Student: The starting design is a nanobody against a bacterial DUF4258 domain-containing protein.

Target sequence: MPLNIEIIGSLAAGDQIALKRHSIVRMRQRRISADEVKEALLSCRLIEDYPTDRPLPSGLVLGYTANDRVIHVVVAIDEDEPMLWVITVYEPTIDEWEEGFDRRRTV

Nanobody sequence: QVQLQESGGGLVQAGGSLRLSCAASGNISSILEMGWYRQAPGKEREFVAGIEFGIIFYADSVKGRFTISRDNAKNTVYLQMNSLKPEDTAVYYCAAHTRNPFIDYWGQGTQVTVSS

The predicted pose of the binder on its target:
Amino acid sequence: MPLNIEIIGSLAAGDQIALKRHSIVRMRQRRISADEVKEALLSCRLIEDYPTDRPLPSGLVLGYTANDRVIHVVVAIDEDEPMLWVITVYEPTIDEWEEGFDRRRTV
Amino acid sequence: QVQLQESGGGLVQAGGSLRLSCAASGNISSILEMGWYRQAPGKEREFVAGIEFGIIFYADSVKGRFTISRDNAKNTVYLQMNSLKPEDTAVYYCAAHTRNPFIDYWGQGTQVTVSS
């Protein structure tokens, strides 16, 4: 089943967000705040879907901060708790992503 | 489940170079980042270098001397270590961060010894 983008936005709005320890480290290194992550998740688009991931289905979403910073967030969704897990977050680069940052470059 | 196998460690004189390799197998499509950590005797394991979504990070102590690269066709990450110092002596561990929210994967480690 594909991830439900409306569930992602709803969980973010309700502050049902958990951060994987790795994502906390990368947020500090990349200077991306928890507020910016929430801003991006509130109006994000799903750009890759991994519905068969275990232990939880996961996906890659694209969102924008209030200051128009583009970020990608890797999420996993626990629909039973419920909880939105933030696995990692980064600013995509043109070296790896086509313009618009929603499609991987070939090769 | 991901398996990581390091190679390339050894003994080298100060100022020398070594290249470490780490081959990944198993559920490799779930890997978000591959990178290197090290642990010297009596010290905590520390981050050295990593690649996540094309973004490369280095610890300050190795910037300008170490280069991380990845060969996607071989599912292998490399750490080129130049201008080695005795302070770089450690067990170097390959690590993979995946989409699993709860665990990461580690290699067995490879010893790097830099003699003065």
């Amino acid at each position: 089943m594909p991830l439900n983008i409306e569930i992602i936005g709803s969980l973010a709005a309700g502050d049902q967000i958990a951060l994987k320890r790795h994502s906390i480290v990368r947020m500090r290194q990349r200077r991306i705040s928890a507020d910016e992550v929430k801003e991006a998740l509130l109006s994000c688009r799903l750009i890759e879907d991994y519905p068969t991931d275990r232990p939880l289905p996961s996906g890659l979403v694209l969102g924008y901060t209030a200051n128009d910073r583009v970020i990608h967030v890797v999420v996993a969704i626990d629909e039973d708790e419920p909880m939105l897990w933030v696995i990692t977050v980064y600013e995509p680069t043109i070296d790896e992503w086509e313009e618009g940052f929603d499609r991987r470059r070939t090769v | 489940q991901v398996q990581l196998q390091e190679s390339g460690g050894g003994l080298v004189q100060a100022g020398g170079s070594l290249r470490l390799s780490c081959a990944a197998s198993g559920n490799i499509s779930s890997i978000l980042e591959m990178g290197w950590y090290r642990q010297a005797p009596g010290k905590e394991r520390e981050f050295v270098a990593g690649i996540e979504f094309g973004i490369i990070f280095y610890a300050d102590s190795v910037k300008g001397r170490f280069t991380i690269s990845r060969d996607n066709a071989k599912n292998t990450v490399y750490l080129q270590m130049n201008s080695l110092k005795p302070e770089d002596t450690a067990v170097y561990y390959c690590a993979a961060h995946t989409r699993n929210p709860f665990i990461d994967y580690w290699g067995q480690g490879t010893q790097v010894t830099v003699s003065s």

How does it sit?

Tutor: Numbering each chain sequentially, the nanobody's CDR3 wraps over the target's Lys20, Pro55, Val74 and Trp85, while CDR1 and CDR2 meet a helix bearing His22, Arg26 and Arg30. All structures and binding effects here are computed, not measured.

Student: Taking the best design so far as the baseline, what does Pro101Leu do? This CDR3 proline rests on the target's Pro55, Ala76 and Trp85.

Tutor: Predicted affinity is essentially unchanged, so the baseline stays. Leucine keeps target Trp85 and trades the other two for Lys20. Another modest hydrophobic side chain seems tolerable.

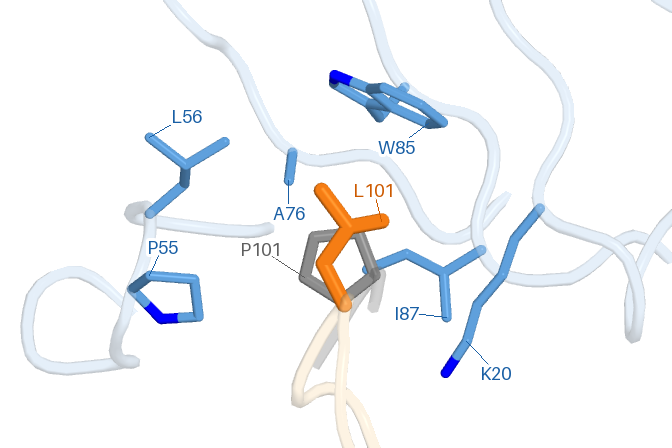
Pro101Leu near target Lys20, Pro55 and Trp85, with the old side chain gray, the new one orange and target residues blue. Only one of the repeated predictions is pictured each time, with dashes for its possible hydrogen bonds; a bond that most other predictions lack is treated as absent in the text.

Student: And Phe53Gly + Arg99Trp? Phe53 in CDR2 touches target Val74 and Tyr90. Arg99 in CDR3 lies against target Tyr50, Ser58 and Val74, hydrogen-bonding to Ser58 and salt-bridging to Asp53.

Tutor: This mutant is expected to be a weaker binder. Glycine only grazes target Glu96, and tryptophan leans on Arg54 instead. Either set of lost contacts could be responsible.

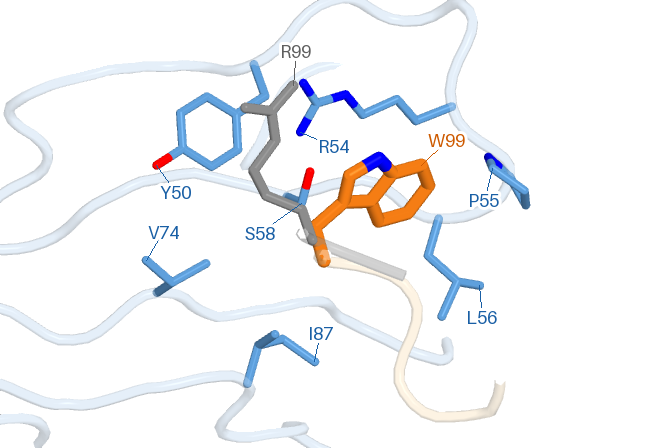
Arg99Trp with target Tyr50, Arg54 and Ser58.

Student: What about Arg99Trp + Asn100Ile? The asparagine touches target Pro55, and its backbone bonds to Lys20.

Tutor: Predicted affinity decreases sharply. No reliable pose emerges, and the two edits' effects can't be separated.

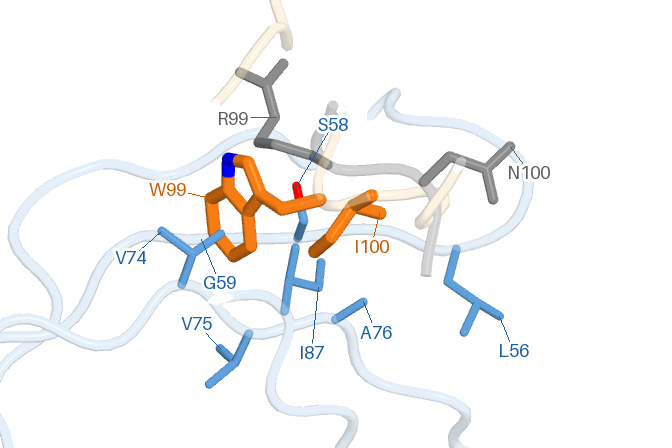
Arg99Trp + Asn100Ile laid onto the baseline pose, near target Leu56, Ser58 and Val74.

Student: In CDR1, Glu33 hydrogen-bonds to target His22 and pairs with Arg26. What follows from Glu33Lys?

Tutor: It is expected to be a weaker binder. Lysine merely touches His22, and the binder's Glu52 also loses its salt bridge to target Arg30. This arginine-bearing helix probably prefers an acidic partner.

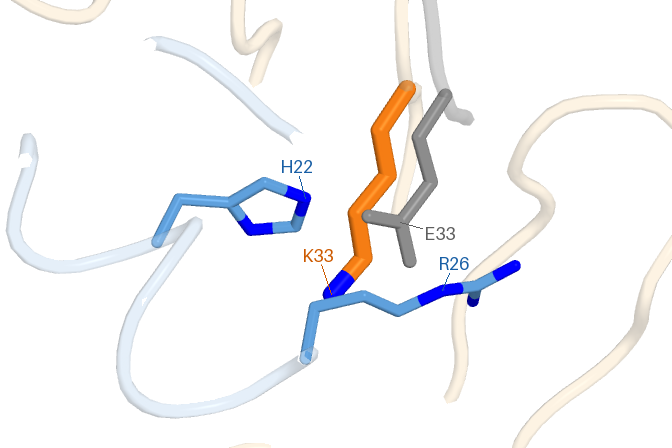
Glu33Lys with target His22 and Arg26.

Student: How does Arg99Gly fare, removing the side chain that reaches target Asp53?

Tutor: Predicted affinity decreases greatly, with no dependable pose. Glycine offers neither charge nor side-chain packing, which suggests arginine anchors the loop.

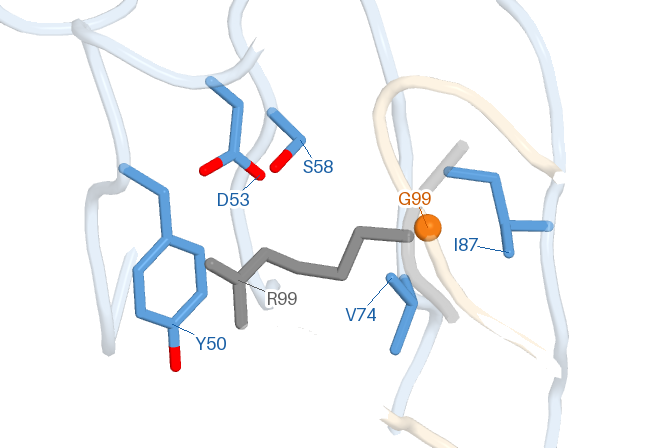
Arg99Gly laid onto the baseline pose, near target Tyr50, Asp53 and Ser58.

Student: And Phe53Val, shrinking the ring that meets target Val74 and Tyr90?

Tutor: Predicted affinity increases, and this becomes the baseline. Valine keeps Tyr90, while the binder's Glu52 gains a backbone hydrogen bond with target Arg30. A smaller hydrophobic group may let CDR2 settle better.

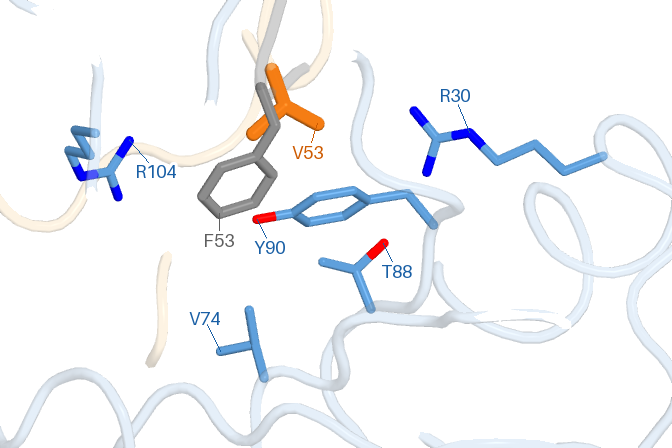
Phe53Val with target Arg30, Val74 and Tyr90.

Student: Arg99Gln puts a neutral polar group where arginine bonds to target Asp53 and Ser58. What happens?

Tutor: A much weaker binder is expected, without a trustworthy pose. Polarity alone seems insufficient, as glutamine lacks arginine's reach and charge.

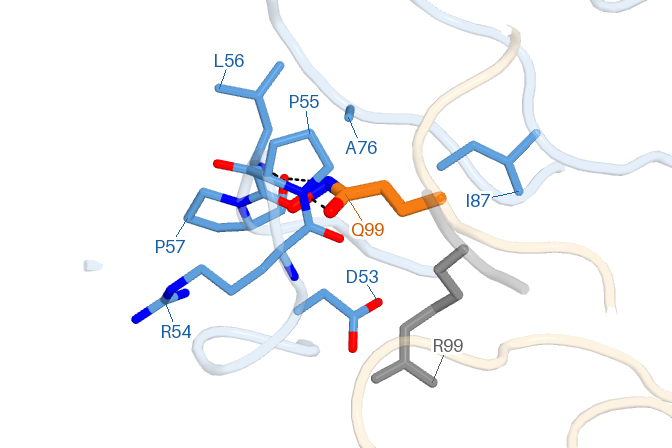
Arg99Gln with target Asp53, Arg54 and Pro55.

Student: Gly54 in CDR2 has no steady partner. What does Gly54Leu do?

Tutor: It is expected to be a stronger binder and takes over as baseline. Leucine lies against target Asp95 and Glu96, with a backbone hydrogen bond to Glu96. That added contact apparently outweighs the binder's Glu52 letting go of target His22 and Arg26.

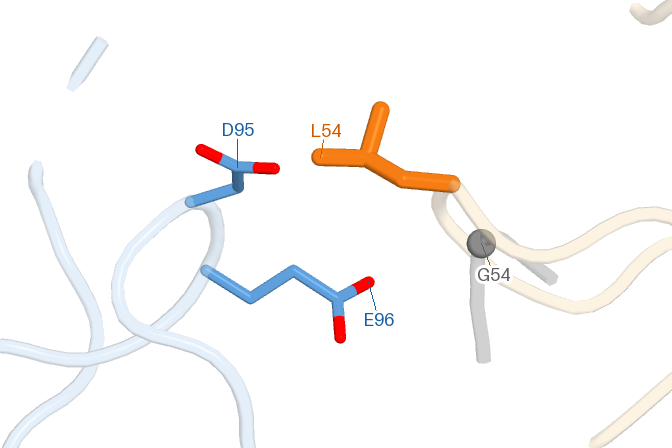
Gly54Leu with target Asp95 and Glu96.

Student: Phe57, also in CDR2, now rests on target Arg26. And Phe57Glu?

Tutor: Predicted affinity decreases. Glutamate only brushes target Gln29 and Arg30, so the ring's packing seems to be surrendered without a salt bridge in return.

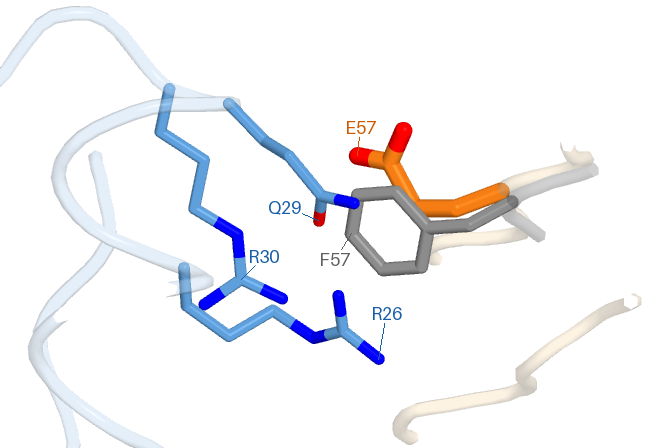
Phe57Glu with target Arg26, Gln29 and Arg30.

Student: What of Glu52Asp + Leu54Ile? Glu52 pairs with target Arg30, and Leu54 contacts Asp95 and Glu96.

Tutor: The pair is expected to give a weaker binder. Aspartate keeps the salt bridge, but isoleucine retains only packing on Glu96. That may be the cost, though the shorter acid could contribute.

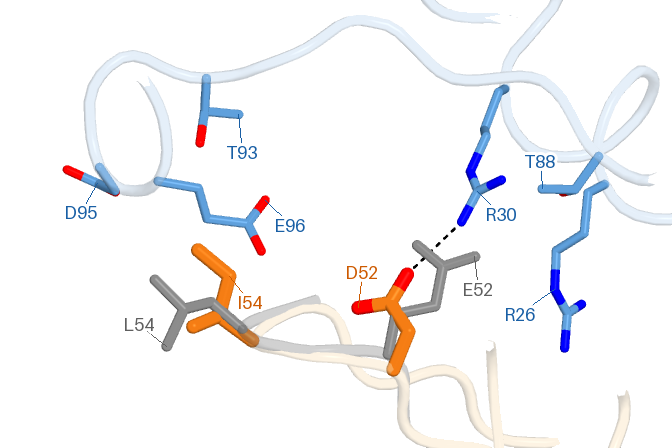
Glu52Asp + Leu54Ile with target Arg30, Asp95 and Glu96.

Student: Glu33Ala + Arg99Val changes the residues paired with target Arg26 and Asp53. How does it do?

Tutor: Predicted affinity decreases steeply. The nanobody adopts a different pose, with valine against target Ala18, Leu19 and Trp85, and alanine scarcely reaching Ile24 and Val25. Those two salt bridges may have helped set its orientation.

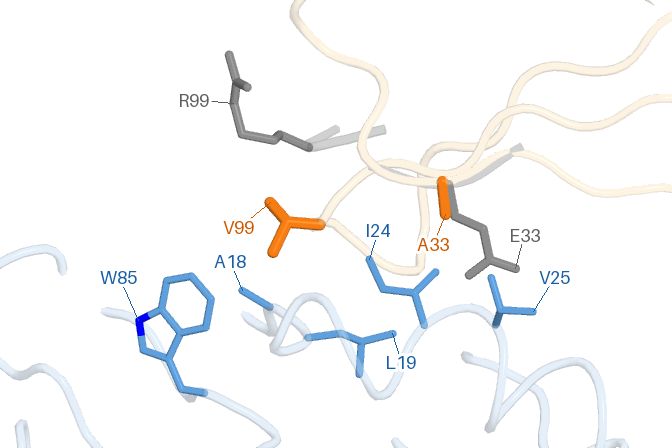
Glu33Ala + Arg99Val, with the old binder laid onto the new pose, near target Leu19, Ile24 and Trp85.

Student: Pro101 currently nestles among target Pro55, Leu56, Ala76, Trp85 and Ile87. What about Pro101Lys?

Tutor: It is expected to be a far weaker binder, and its placement is uncertain. Burying a charge among those nonpolar residues is probably costly.

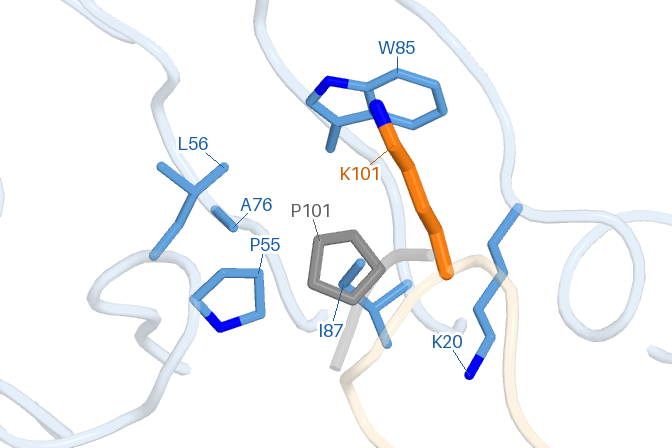
Pro101Lys with target Pro55, Trp85 and Ile87.

Student: And Arg99Trp alone, replacing the partner of target Asp53 and Ser58?

Tutor: Predicted affinity decreases greatly, leaving no convincing pose. Aromatic bulk apparently cannot replace a long, charged side chain. Why the earlier pairing with Phe53Gly suffered less is unclear.

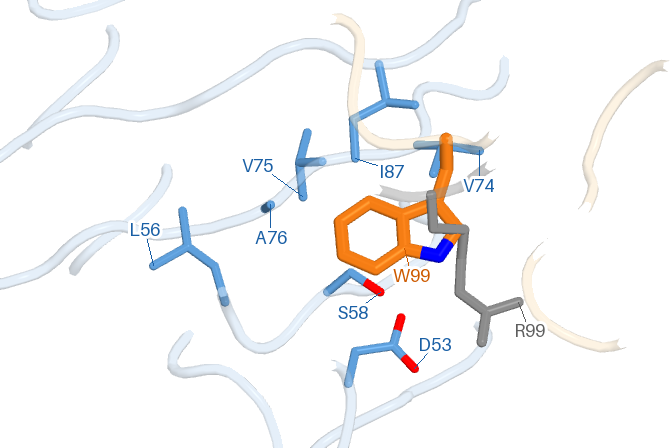
Arg99Trp laid onto the baseline pose, near target Asp53, Ser58 and Val74.

Student: Glu33Gln keeps the shape of the residue bonded to target His22 and Arg26. What is the result?

Tutor: A much weaker binder is expected, although glutamine hydrogen-bonds to both. That points to the negative charge itself, but the contacts don't explain why this drop exceeds lysine's on the starting design.

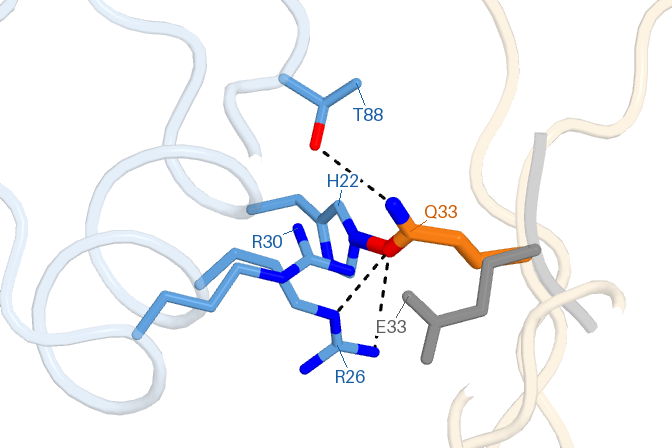
Glu33Gln with target His22 and Arg26.

Student: What about Leu32Thr + Thr98Glu? Leu32 in CDR1 skims target Val74, Ile87 and Thr88, while the backbone of Thr98 in CDR3 bonds to Lys20.

Tutor: Predicted affinity decreases sharply, with no credible pose. Either edit might disturb the shape of its loop, but the old contacts give little explanation.

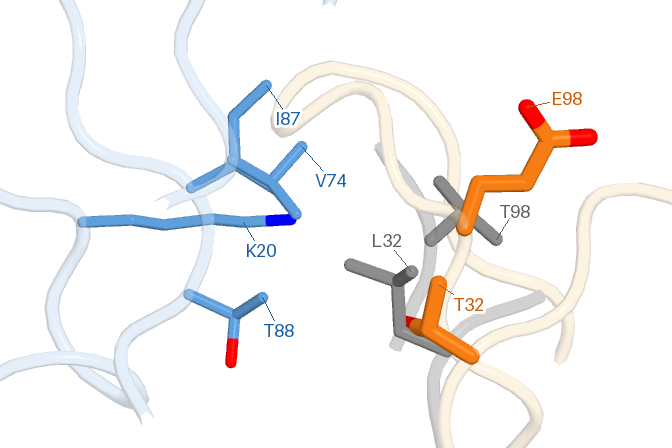
Leu32Thr + Thr98Glu with target Lys20, Val74 and Ile87.

Student: And Leu54Gly + Phe57Glu, where leucine touches target Asp95 and Glu96, and phenylalanine touches Arg26?

Tutor: Predicted affinity increases, making this the baseline. Glycine hardly meets Glu96, but Glu57 now packs against target Gln29 and Arg30 and salt-bridges to Arg30. The binder's Phe47 meets Arg26, and its Glu52 bonds to Thr88. Separately, glycine trailed leucine and glutamate trailed phenylalanine, so the edits seem to cooperate, perhaps because glycine frees the loop to bring Glu57 into reach.

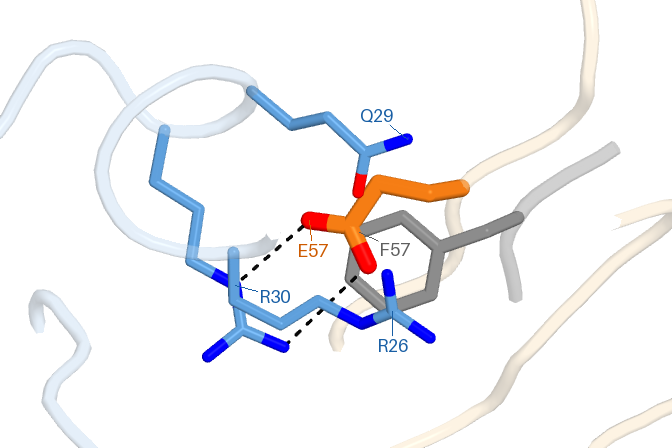
Phe57Glu with target Arg26, Gln29 and Arg30.

Student: Glu33 now pairs with both target arginines, Arg26 and Arg30, and Pro101 touches Pro55, Trp85 and Ile87. What does Glu33Lys + Pro101Ser do?

Tutor: It is expected to be a far weaker binder, with no settled pose. The charge reversal was already unfavorable alone, and serine's share is unknown.

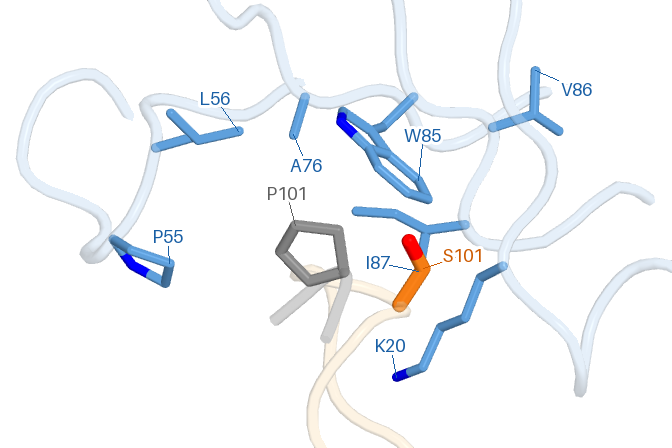
Pro101Ser laid onto the baseline pose, near target Pro55, Trp85 and Ile87.

Student: And Pro101Phe, in that same nonpolar patch?

Tutor: Predicted affinity decreases. The ring reaches target Leu19, Lys20, Trp85, Val86 and Ile87, but the binder's Thr98, Arg99 and Asn100 each lose a contact. Leucine caused the same losses without a net penalty, so the ring's extra bulk may be the problem.

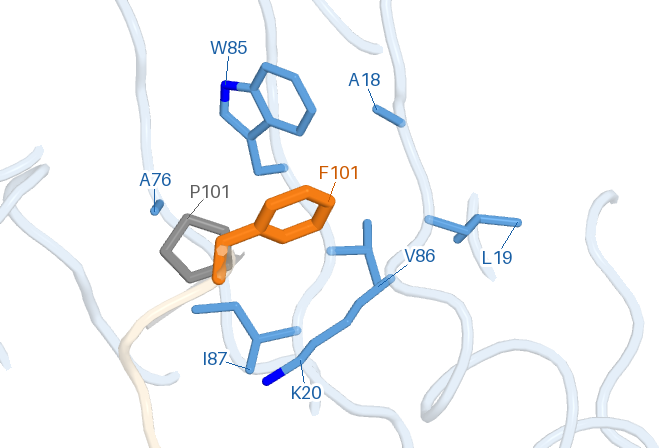
Pro101Phe with target Leu19, Trp85 and Ile87.

Student: Which design comes out best?

Tutor: The one carrying Phe53Val + Phe57Glu, with position 54 back to glycine. It is expected to be a much stronger binder than the start, and its interface is confidently modelled.

Final sequence: QVQLQESGGGLVQAGGSLRLSCAASGNISSILEMGWYRQAPGKEREFVAGIEVGIIEYADSVKGRFTISRDNAKNTVYLQMNSLKPEDTAVYYCAAHTRNPFIDYWGQGTQVTVSS

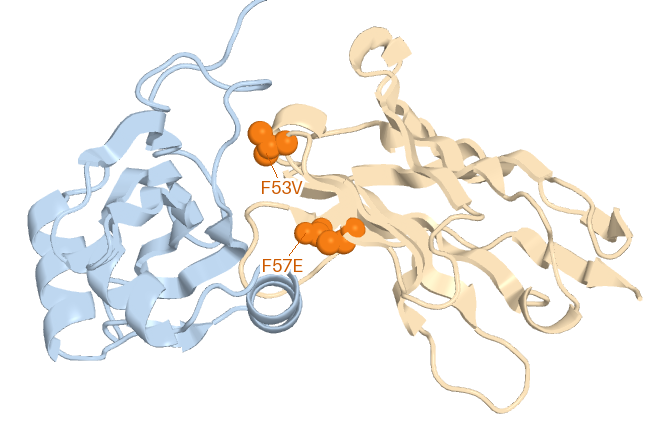
The final complex, with the target pale blue, the binder pale orange and side chains that differ from the start as orange spheres.

Student: So what does this target want from a binder?

Tutor: The predictions favor acids facing its Arg26 and Arg30, supplied by the binder's Glu33, Glu52 and Glu57, the last paired with Gly54. In CDR3, they favor Arg99 reaching target Asp53 and Ser58, and a modest hydrophobic residue, proline or leucine, at 101 against target Trp85. Valine is preferred to phenylalanine at 53, beside target Tyr90. The best model also holds target Lys20 through CDR3's backbone and Asp104, and rests Phe102 on target Pro55, Leu56 and Trp85. The predictions argue against replacing Arg99, removing the negative charge at 33, or putting lysine or a bulky ring at 101.